# Side-chain swaps in a minibinder against a NimA-like flavoprotein

Our target was the nitroimidazole reductase NimA-like FMN-containing flavoprotein from Streptomyces, of the pyridoxamine 5'-phosphate oxidase superfamily.

Target sequence: MSQNDGFRALDRQECLRLLTKVPVGRVVYTRQALPAVLPINFSLDTDTSVLLCTSPGSDLVRAIGGVVVAFEADEFDAATRSGWSVVVTGRATVVTDPAEHERLSQSGPSSWMPLQEAVFVRIESEMVTGRELTGARGTQ

Starting binder sequence: SDADFKKDLAELQKEPFFANLTDKQKDDLRDVYEDYVLANGGKPLGPDKLEHFMLAAMVYLTFFSN

Every structure here was predicted, and every effect came from comparing those predictions rather than from measurement.

## 1. A56K

We began in the binder's third helix, where A56 only grazed target T89. For A56K, the predicted outcome was a loss of affinity. The variant could not be placed reliably on the target, perhaps because a long, charged lysine was hard to fit where a methyl group had been. The starting sequence remained our working design.

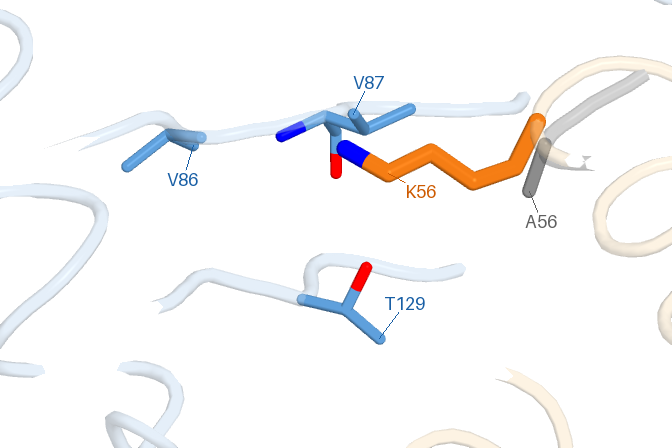
A56K laid onto the earlier design's pose, with the old side chain in gray, the new one in orange, and target V86, V87 and T129 in blue. Each close-up shows one of several predicted models, with close polar atoms joined by dashes; a bond that most other predictions lack is treated as absent in the text.

## 2. D31Q+L45V+M58I+F63A

In helix 3, binder M58 rested on target T30 and P35, and binder F63 on target V37. The binder's D31, in helix 2, brushed target R131, while its loop residue L45 had no lasting contact.

The complex with this variant was predicted to be less tight than with the working design, and no dependable pose emerged. Removing the F63 ring may have cost hydrophobic packing, but no single swap could be blamed.

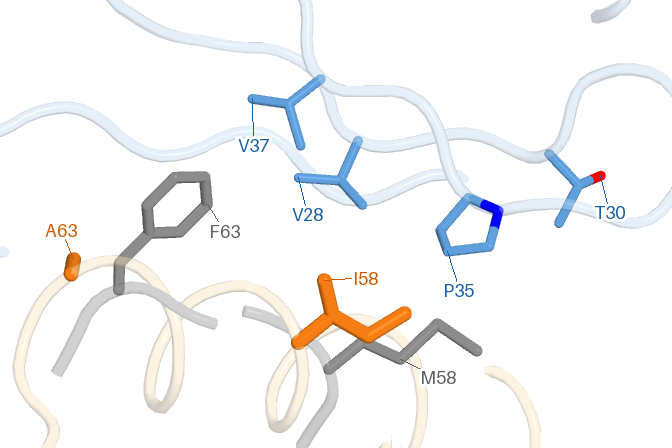
M58I+F63A beside target V28, T30, P35 and V37.

## 3. N40Y+K49R+V59L+F64Y

Binder K49 leaned on target M127, which binder N40 just reached from helix 2. Further along helix 3, V59 sat against target V28 and E72, and binder F64 skimmed target E72, D74 and S85.

Following these swaps, modelled binding was weaker and the binder's placement uncertain. Each swap enlarged a side chain, so crowding was one possible cause.

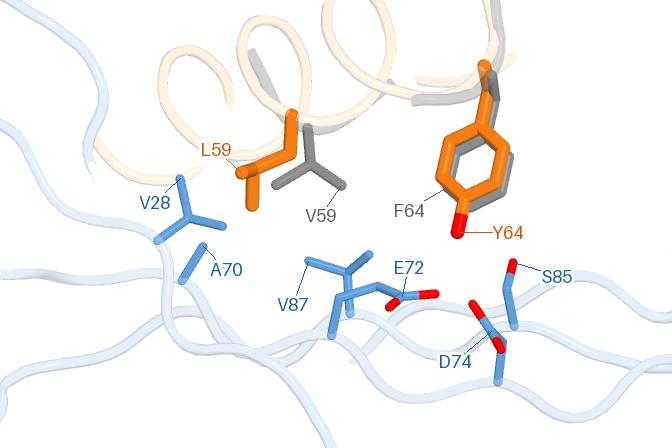
V59L+F64Y overlaid on the earlier pose, near target V28, E72, D74 and S85.

## 4. Y36E+L45F+H52N+M58E

Binder Y36, in helix 2, hydrogen-bonded to target T89 and lay on M127 and T129. Binder H52, in helix 3, touched target V68, T89 and M127 and hydrogen-bonded to E126. The binder's M58 covered target T30 and P35, and its L45 had no steady partner.

This variant was expected to bind less avidly than the working design. It found no convincing pose, plausibly because two new carboxylates and a small amide were poor replacements for side chains that packed.

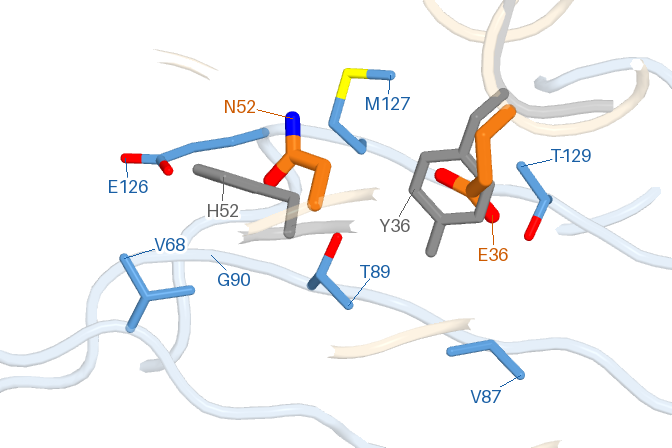
H52N+Y36E on the earlier pose, with target V68, T89, E126, M127 and T129.

## 5. Y36R

Here only the binder's tyrosine changed, at its seat on target T89, M127 and T129. The prediction for Y36R was a drop in affinity. There was no trustworthy pose to inspect, but arginine's charged tip probably suited this uncharged patch of methionine and threonines poorly.

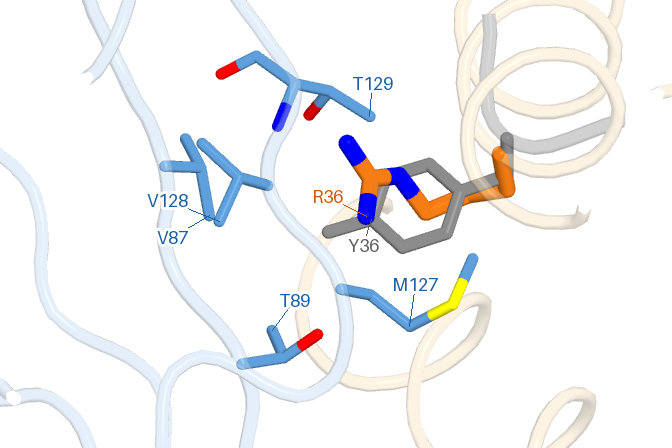
Y36R superimposed on the earlier pose, by target T89, M127 and T129.

## 6. E51R

Binder E51, early in helix 3, lay against target V68. The E51R complex was computed to hold together less tightly than that of the working design, and its geometry was unresolved. A positive charge is generally unfavorable near the start of a helix, and target R91 in the vicinity may have added repulsion.

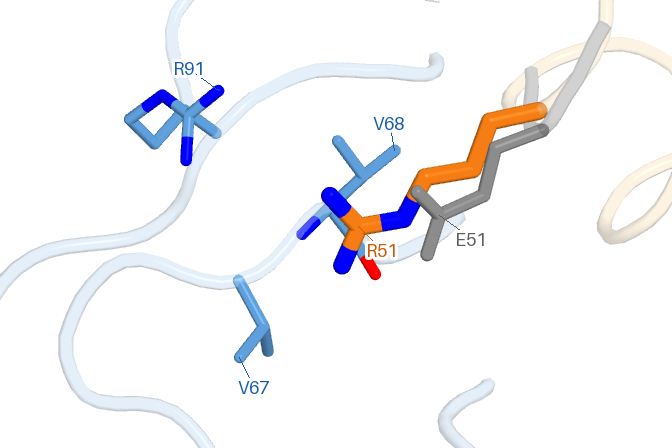
E51R laid onto the earlier pose, with target V67, V68 and R91.

## 7. T62L

Binder T62, late in helix 3, had no consistent contact with the target. Following T62L, the binder was predicted to bind more strongly.

The new leucine reached target P35. Threonine is short, polar and a modest helix former, so leucine probably helped by adding nonpolar contact and perhaps by steadying the helix. We carried T62L forward in the working design.

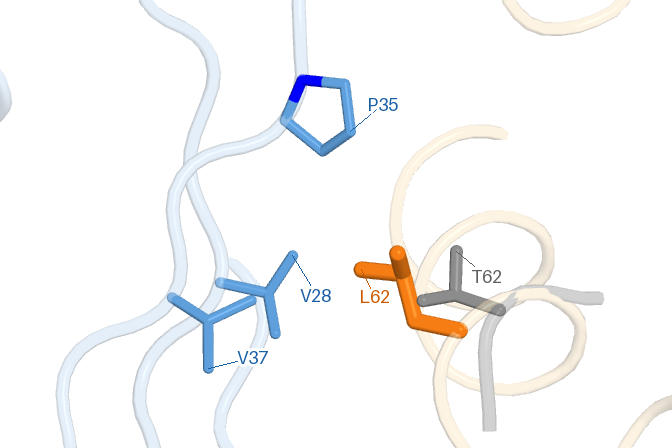
T62L beside target V28, P35 and V37.

## 8. D27P+V32L+Y36T+F63N

In the binder's helix 2, D27 had no regular partner, V32 grazed target R131, and Y36 held its patch at target T89, M127 and T129. Binder F63 now lay across target R26, V28 and V37.

This variant was expected to bind far less avidly than the working design, and it could not be positioned with confidence. Proline may have disturbed the helix, and two large rings gave way to small polar groups, but these effects could not be separated.

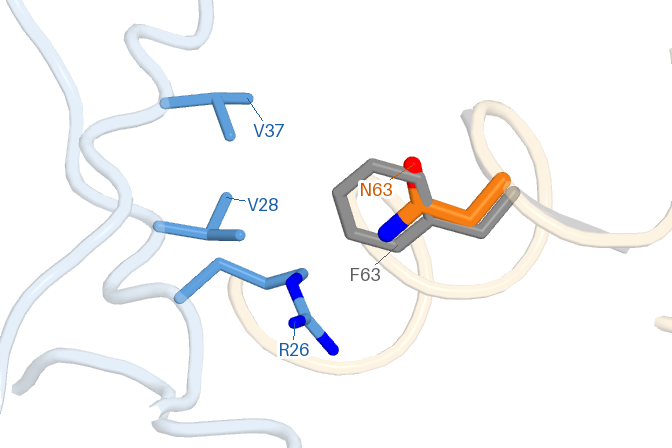
F63N overlaid on the earlier pose, against target R26, V28 and V37.

## 9. F17K

F17, in a binder loop, rested on target P35, as binder L62 did. For F17K, the predicted outcome was a large loss of affinity. No reliable pose remained. The trouble may have lain less in losing the ring than in bringing a charge next to that nonpolar cluster.

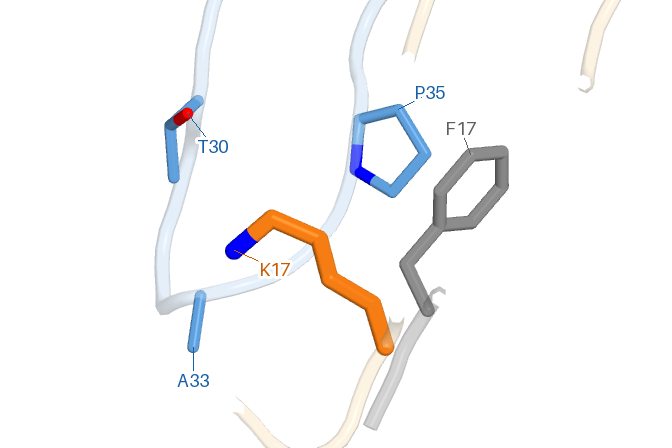
F17K near target T30, A33 and P35.

## 10. F64D

In the working design, binder F64 sat against target E72, F76 and S85. The F64D complex was modelled as far less tight, with no settled arrangement. Aspartate offered little surface to target F76 and would have put a negative charge near target E72 and D74, a likely source of repulsion.

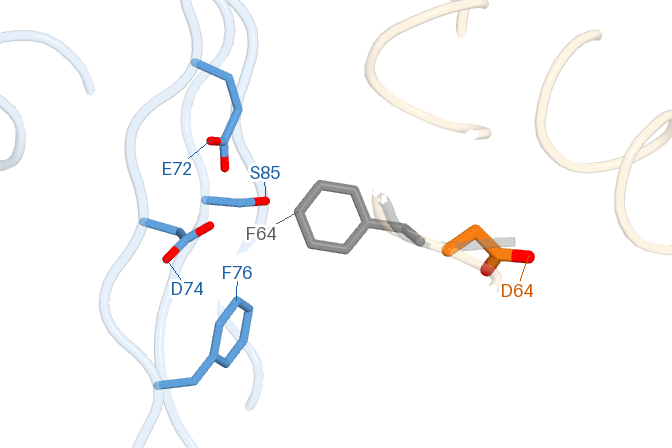
F64D with target E72, D74, F76 and S85.

## 11. H52N

This swap now came alone, replacing the binder histidine that nestled among target V68, T89 and M127 and hydrogen-bonded to E126. Following H52N, predicted binding was much weaker, and the pose became uncertain. Asparagine can also form hydrogen bonds, but it presumably lacked the reach and flat ring needed to bond and pack at once.

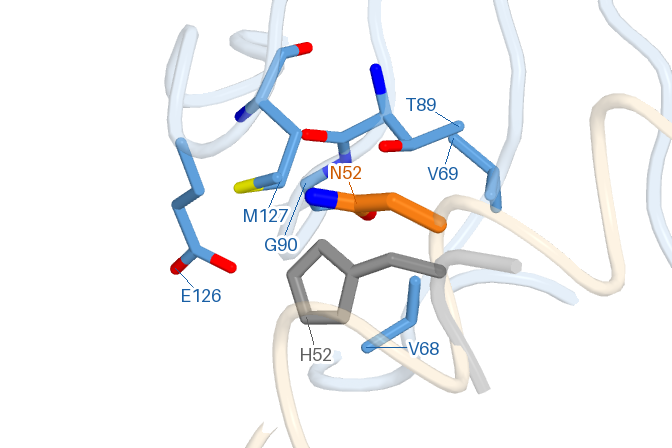
H52N on the earlier pose, among target V68, T89, E126 and M127.

## 12. D28F

Binder D28, in helix 2, made only glancing contact with target R131. The binder with D28F was expected to bind less avidly than the working design.

The phenylalanine found no steady partner, although binder Y60 gained contact with target V87. The contacts did not explain the loss; a weaker electrostatic pull on target R131 was one possibility.

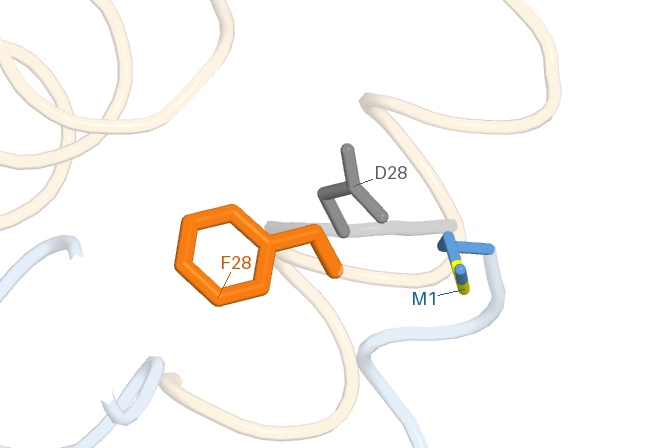
D28F shown with target M1.

## 13. D27N+D31M+K49R+L55D

Binder L55, in the middle of helix 3, lay on target V69 and A70. Binder D31 touched target M1 and had a backbone hydrogen bond with R131. The binder's K49 leaned on target M127, while its D27 had no stable contact.

The prediction for this set was a steep fall in affinity, without a credible pose. L55D was a natural suspect, since burying a carboxylate against valine and alanine is costly, but it was not isolated.

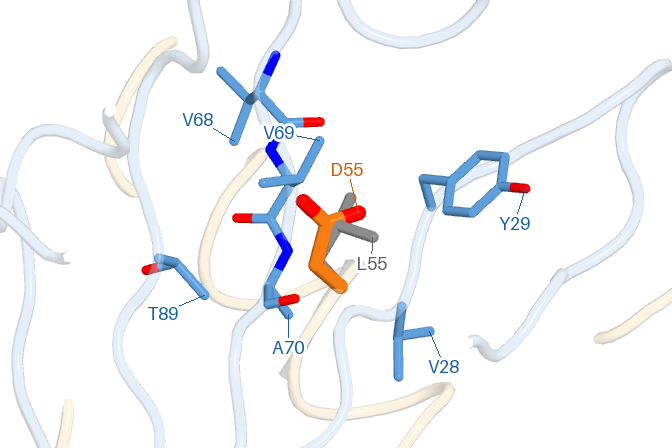
L55D superimposed on the earlier pose, by target V28, V68, V69 and A70.

## 14. F17T+E51P+L55M+F64W

Before these swaps, binder F17 touched target P35, and binder E51 touched target V68. The binder's L55 lay on target V69 and A70, and its F64 on target E72, F76 and S85.

The resulting complex was predicted to be tighter than that of the working design. Binder M55 spread across target V28, Y29, V68 and V69. The binder's P51 kept target V68 and its W64 kept target F76, while its T17 made no lasting contact.

Flexible methionine may have followed the surface better, and proline is often tolerated in a helix's first turn. This comparison could not divide the credit, and all four swaps entered the working design.

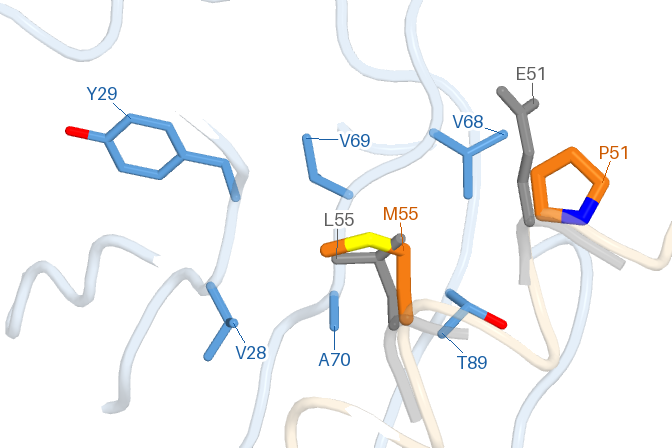
L55M+E51P against target V28, Y29, V68, V69 and A70.

## 15. D31E+Y36L+M55A+W64F

In helix 2, D31 now just brushed target R131, and binder Y36 still sat on target T89, M127 and T129. Binder M55 covered target V28, Y29, V68 and V69, and binder W64 met target F76.

Following these swaps, modelled binding was about as strong as before. Binder E31 formed a salt bridge with target R131, binder L36 lay on target M127 and T129, and binder N40 joined it on the methionine. However, the binder's A55 reached only target V69 and A70, and its F64 made only faint contact. Gains and losses may have cancelled. The working design stayed as it was.

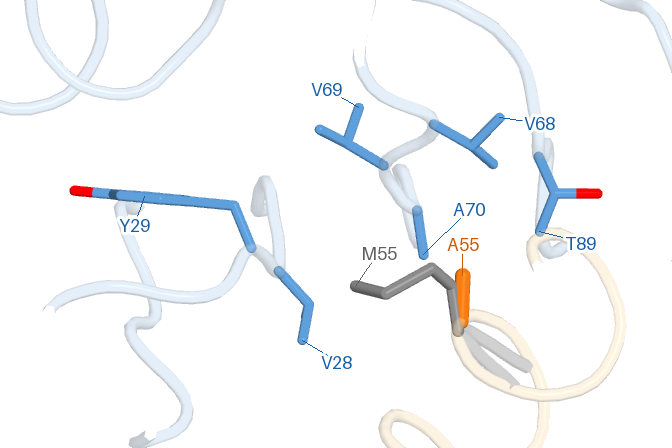
M55A beside target V28, Y29, V68, V69 and A70.

## 16. D28M+D31T+D35E+L62M

Binder D35, in helix 2, rested on target T129 and formed a salt bridge with R131. The binder's D31 grazed that arginine, its D28 had no steady partner, and its L62 touched target P35.

This variant was expected to bind less avidly than the working design. Binder E35 kept the salt bridge but lost target T129. Binder M62 reached target V28, P35 and V37, and binder Y60 met target R131. The added contacts evidently did not compensate, perhaps because two negative charges near that arginine had gone.

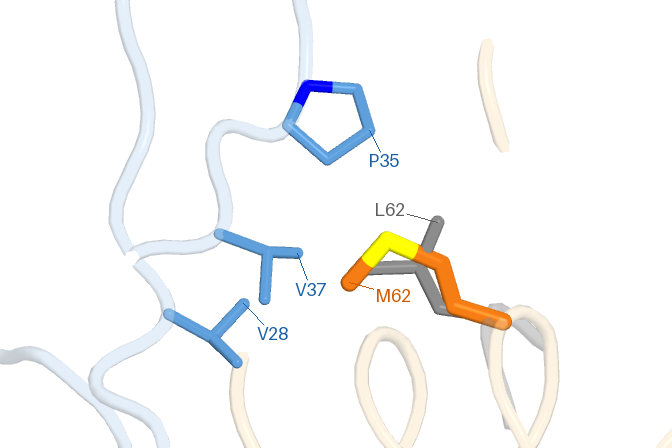
L62M with target V28, P35 and V37.

## 17. M55L

This swap restored the binder's original leucine where methionine had spanned target V28, Y29, V68 and V69. For M55L, the computed outcome was a loss of affinity.

Leucine touched target V28, V69 and A70 but gave up Y29 and V68. With the position isolated, methionine's advantage seemed to come from the reach of its unbranched chain, and M55 stayed.

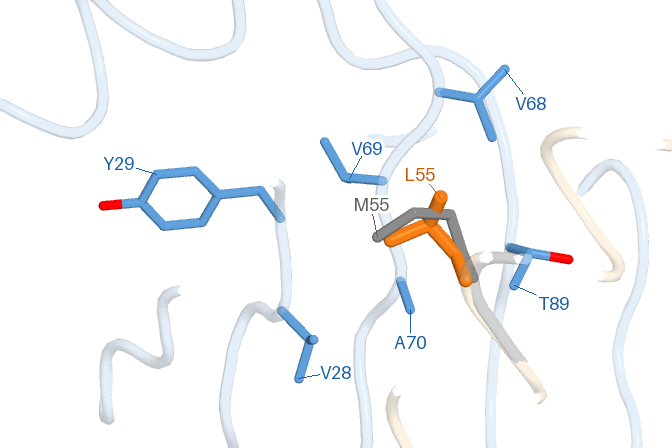
M55L among target V28, Y29, V68, V69 and A70.

## 18. Y36L

Binder Y36 lay on target T89, M127 and T129, with a hydrogen bond to T89. The Y36L complex was predicted to be tighter than that of the working design.

Leucine gave up target T89 but kept M127 and T129, and binder N40 settled onto target M127. A compact nonpolar side chain may have let helix 2 fit more snugly, outweighing the hydrogen bond. We carried Y36L forward.

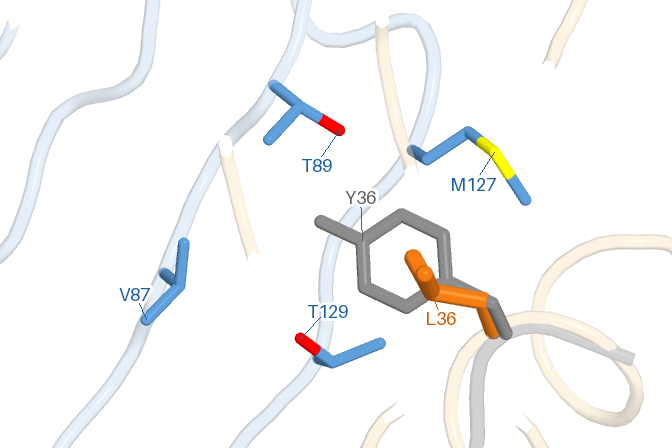
Y36L beside target V87, T89, M127 and T129.

## 19. D35K

This swap reversed the charge of the binder aspartate that rested on target T129 and paired with R131. Following D35K, the binder was predicted to bind much more weakly.

The salt bridge vanished, and lysine touched target A9 instead. Binder W64 picked up target S85 and R131, while binder M55 lost target V28 and Y29. Repulsion from the arginine probably shifted the wider interface, and we kept D35.

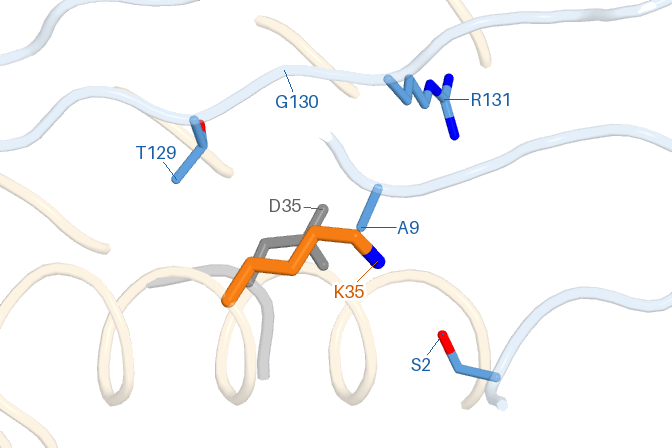
D35K with target A9, T129, G130 and R131.

## The best design and what this target wanted

The best design was variant 18, carrying F17T+Y36L+E51P+L55M+T62L+F64W. It was predicted to bind far better than the start, with a confidently modelled interface.

Final sequence: SDADFKKDLAELQKEPTFANLTDKQKDDLRDVYEDLVLANGGKPLGPDKLPHFMMAAMVYLLFWSN

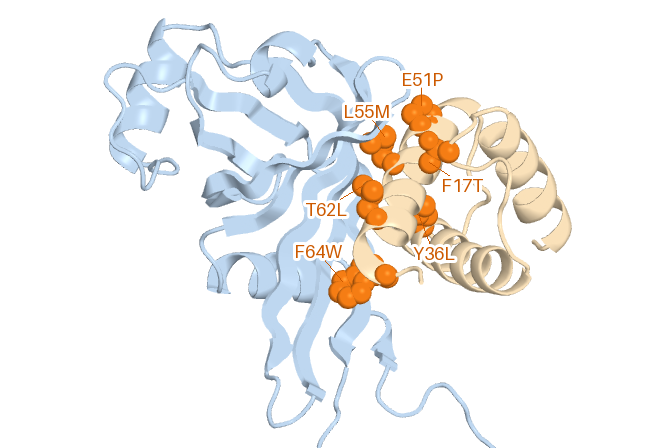
The whole final complex, with the target in pale blue, the binder in pale orange, and side chains that differ from the start as orange spheres.

The predictions favored two helices laid against the target's strands, held mostly by nonpolar packing. On binder helix 2, they favored aspartate at 35 to pair with target R131, and leucine over tyrosine at 36 against target M127 and T129. Binder N40 and K49 added packing on that same methionine.

On helix 3, they favored histidine at 52, which both packed and hydrogen-bonded to target E126. They also preferred methionine at 55, across target V28, Y29, V68 and V69, and leucine at 62, on target P35. Binder M58, V59 and F63 extended the hydrophobic face around target V28, though none was changed alone. Likewise, binder T17, P51 and W64 were supported only as part of a group.

What the predictions disfavored was misplaced charge: lysine at binder positions 17, 35 or 56, arginine at 36 or 51, and aspartate in place of the aromatic ring at 64. They also went against shortening binder H52 to asparagine, and against trading binder D28 for a ring that had nothing to pack against.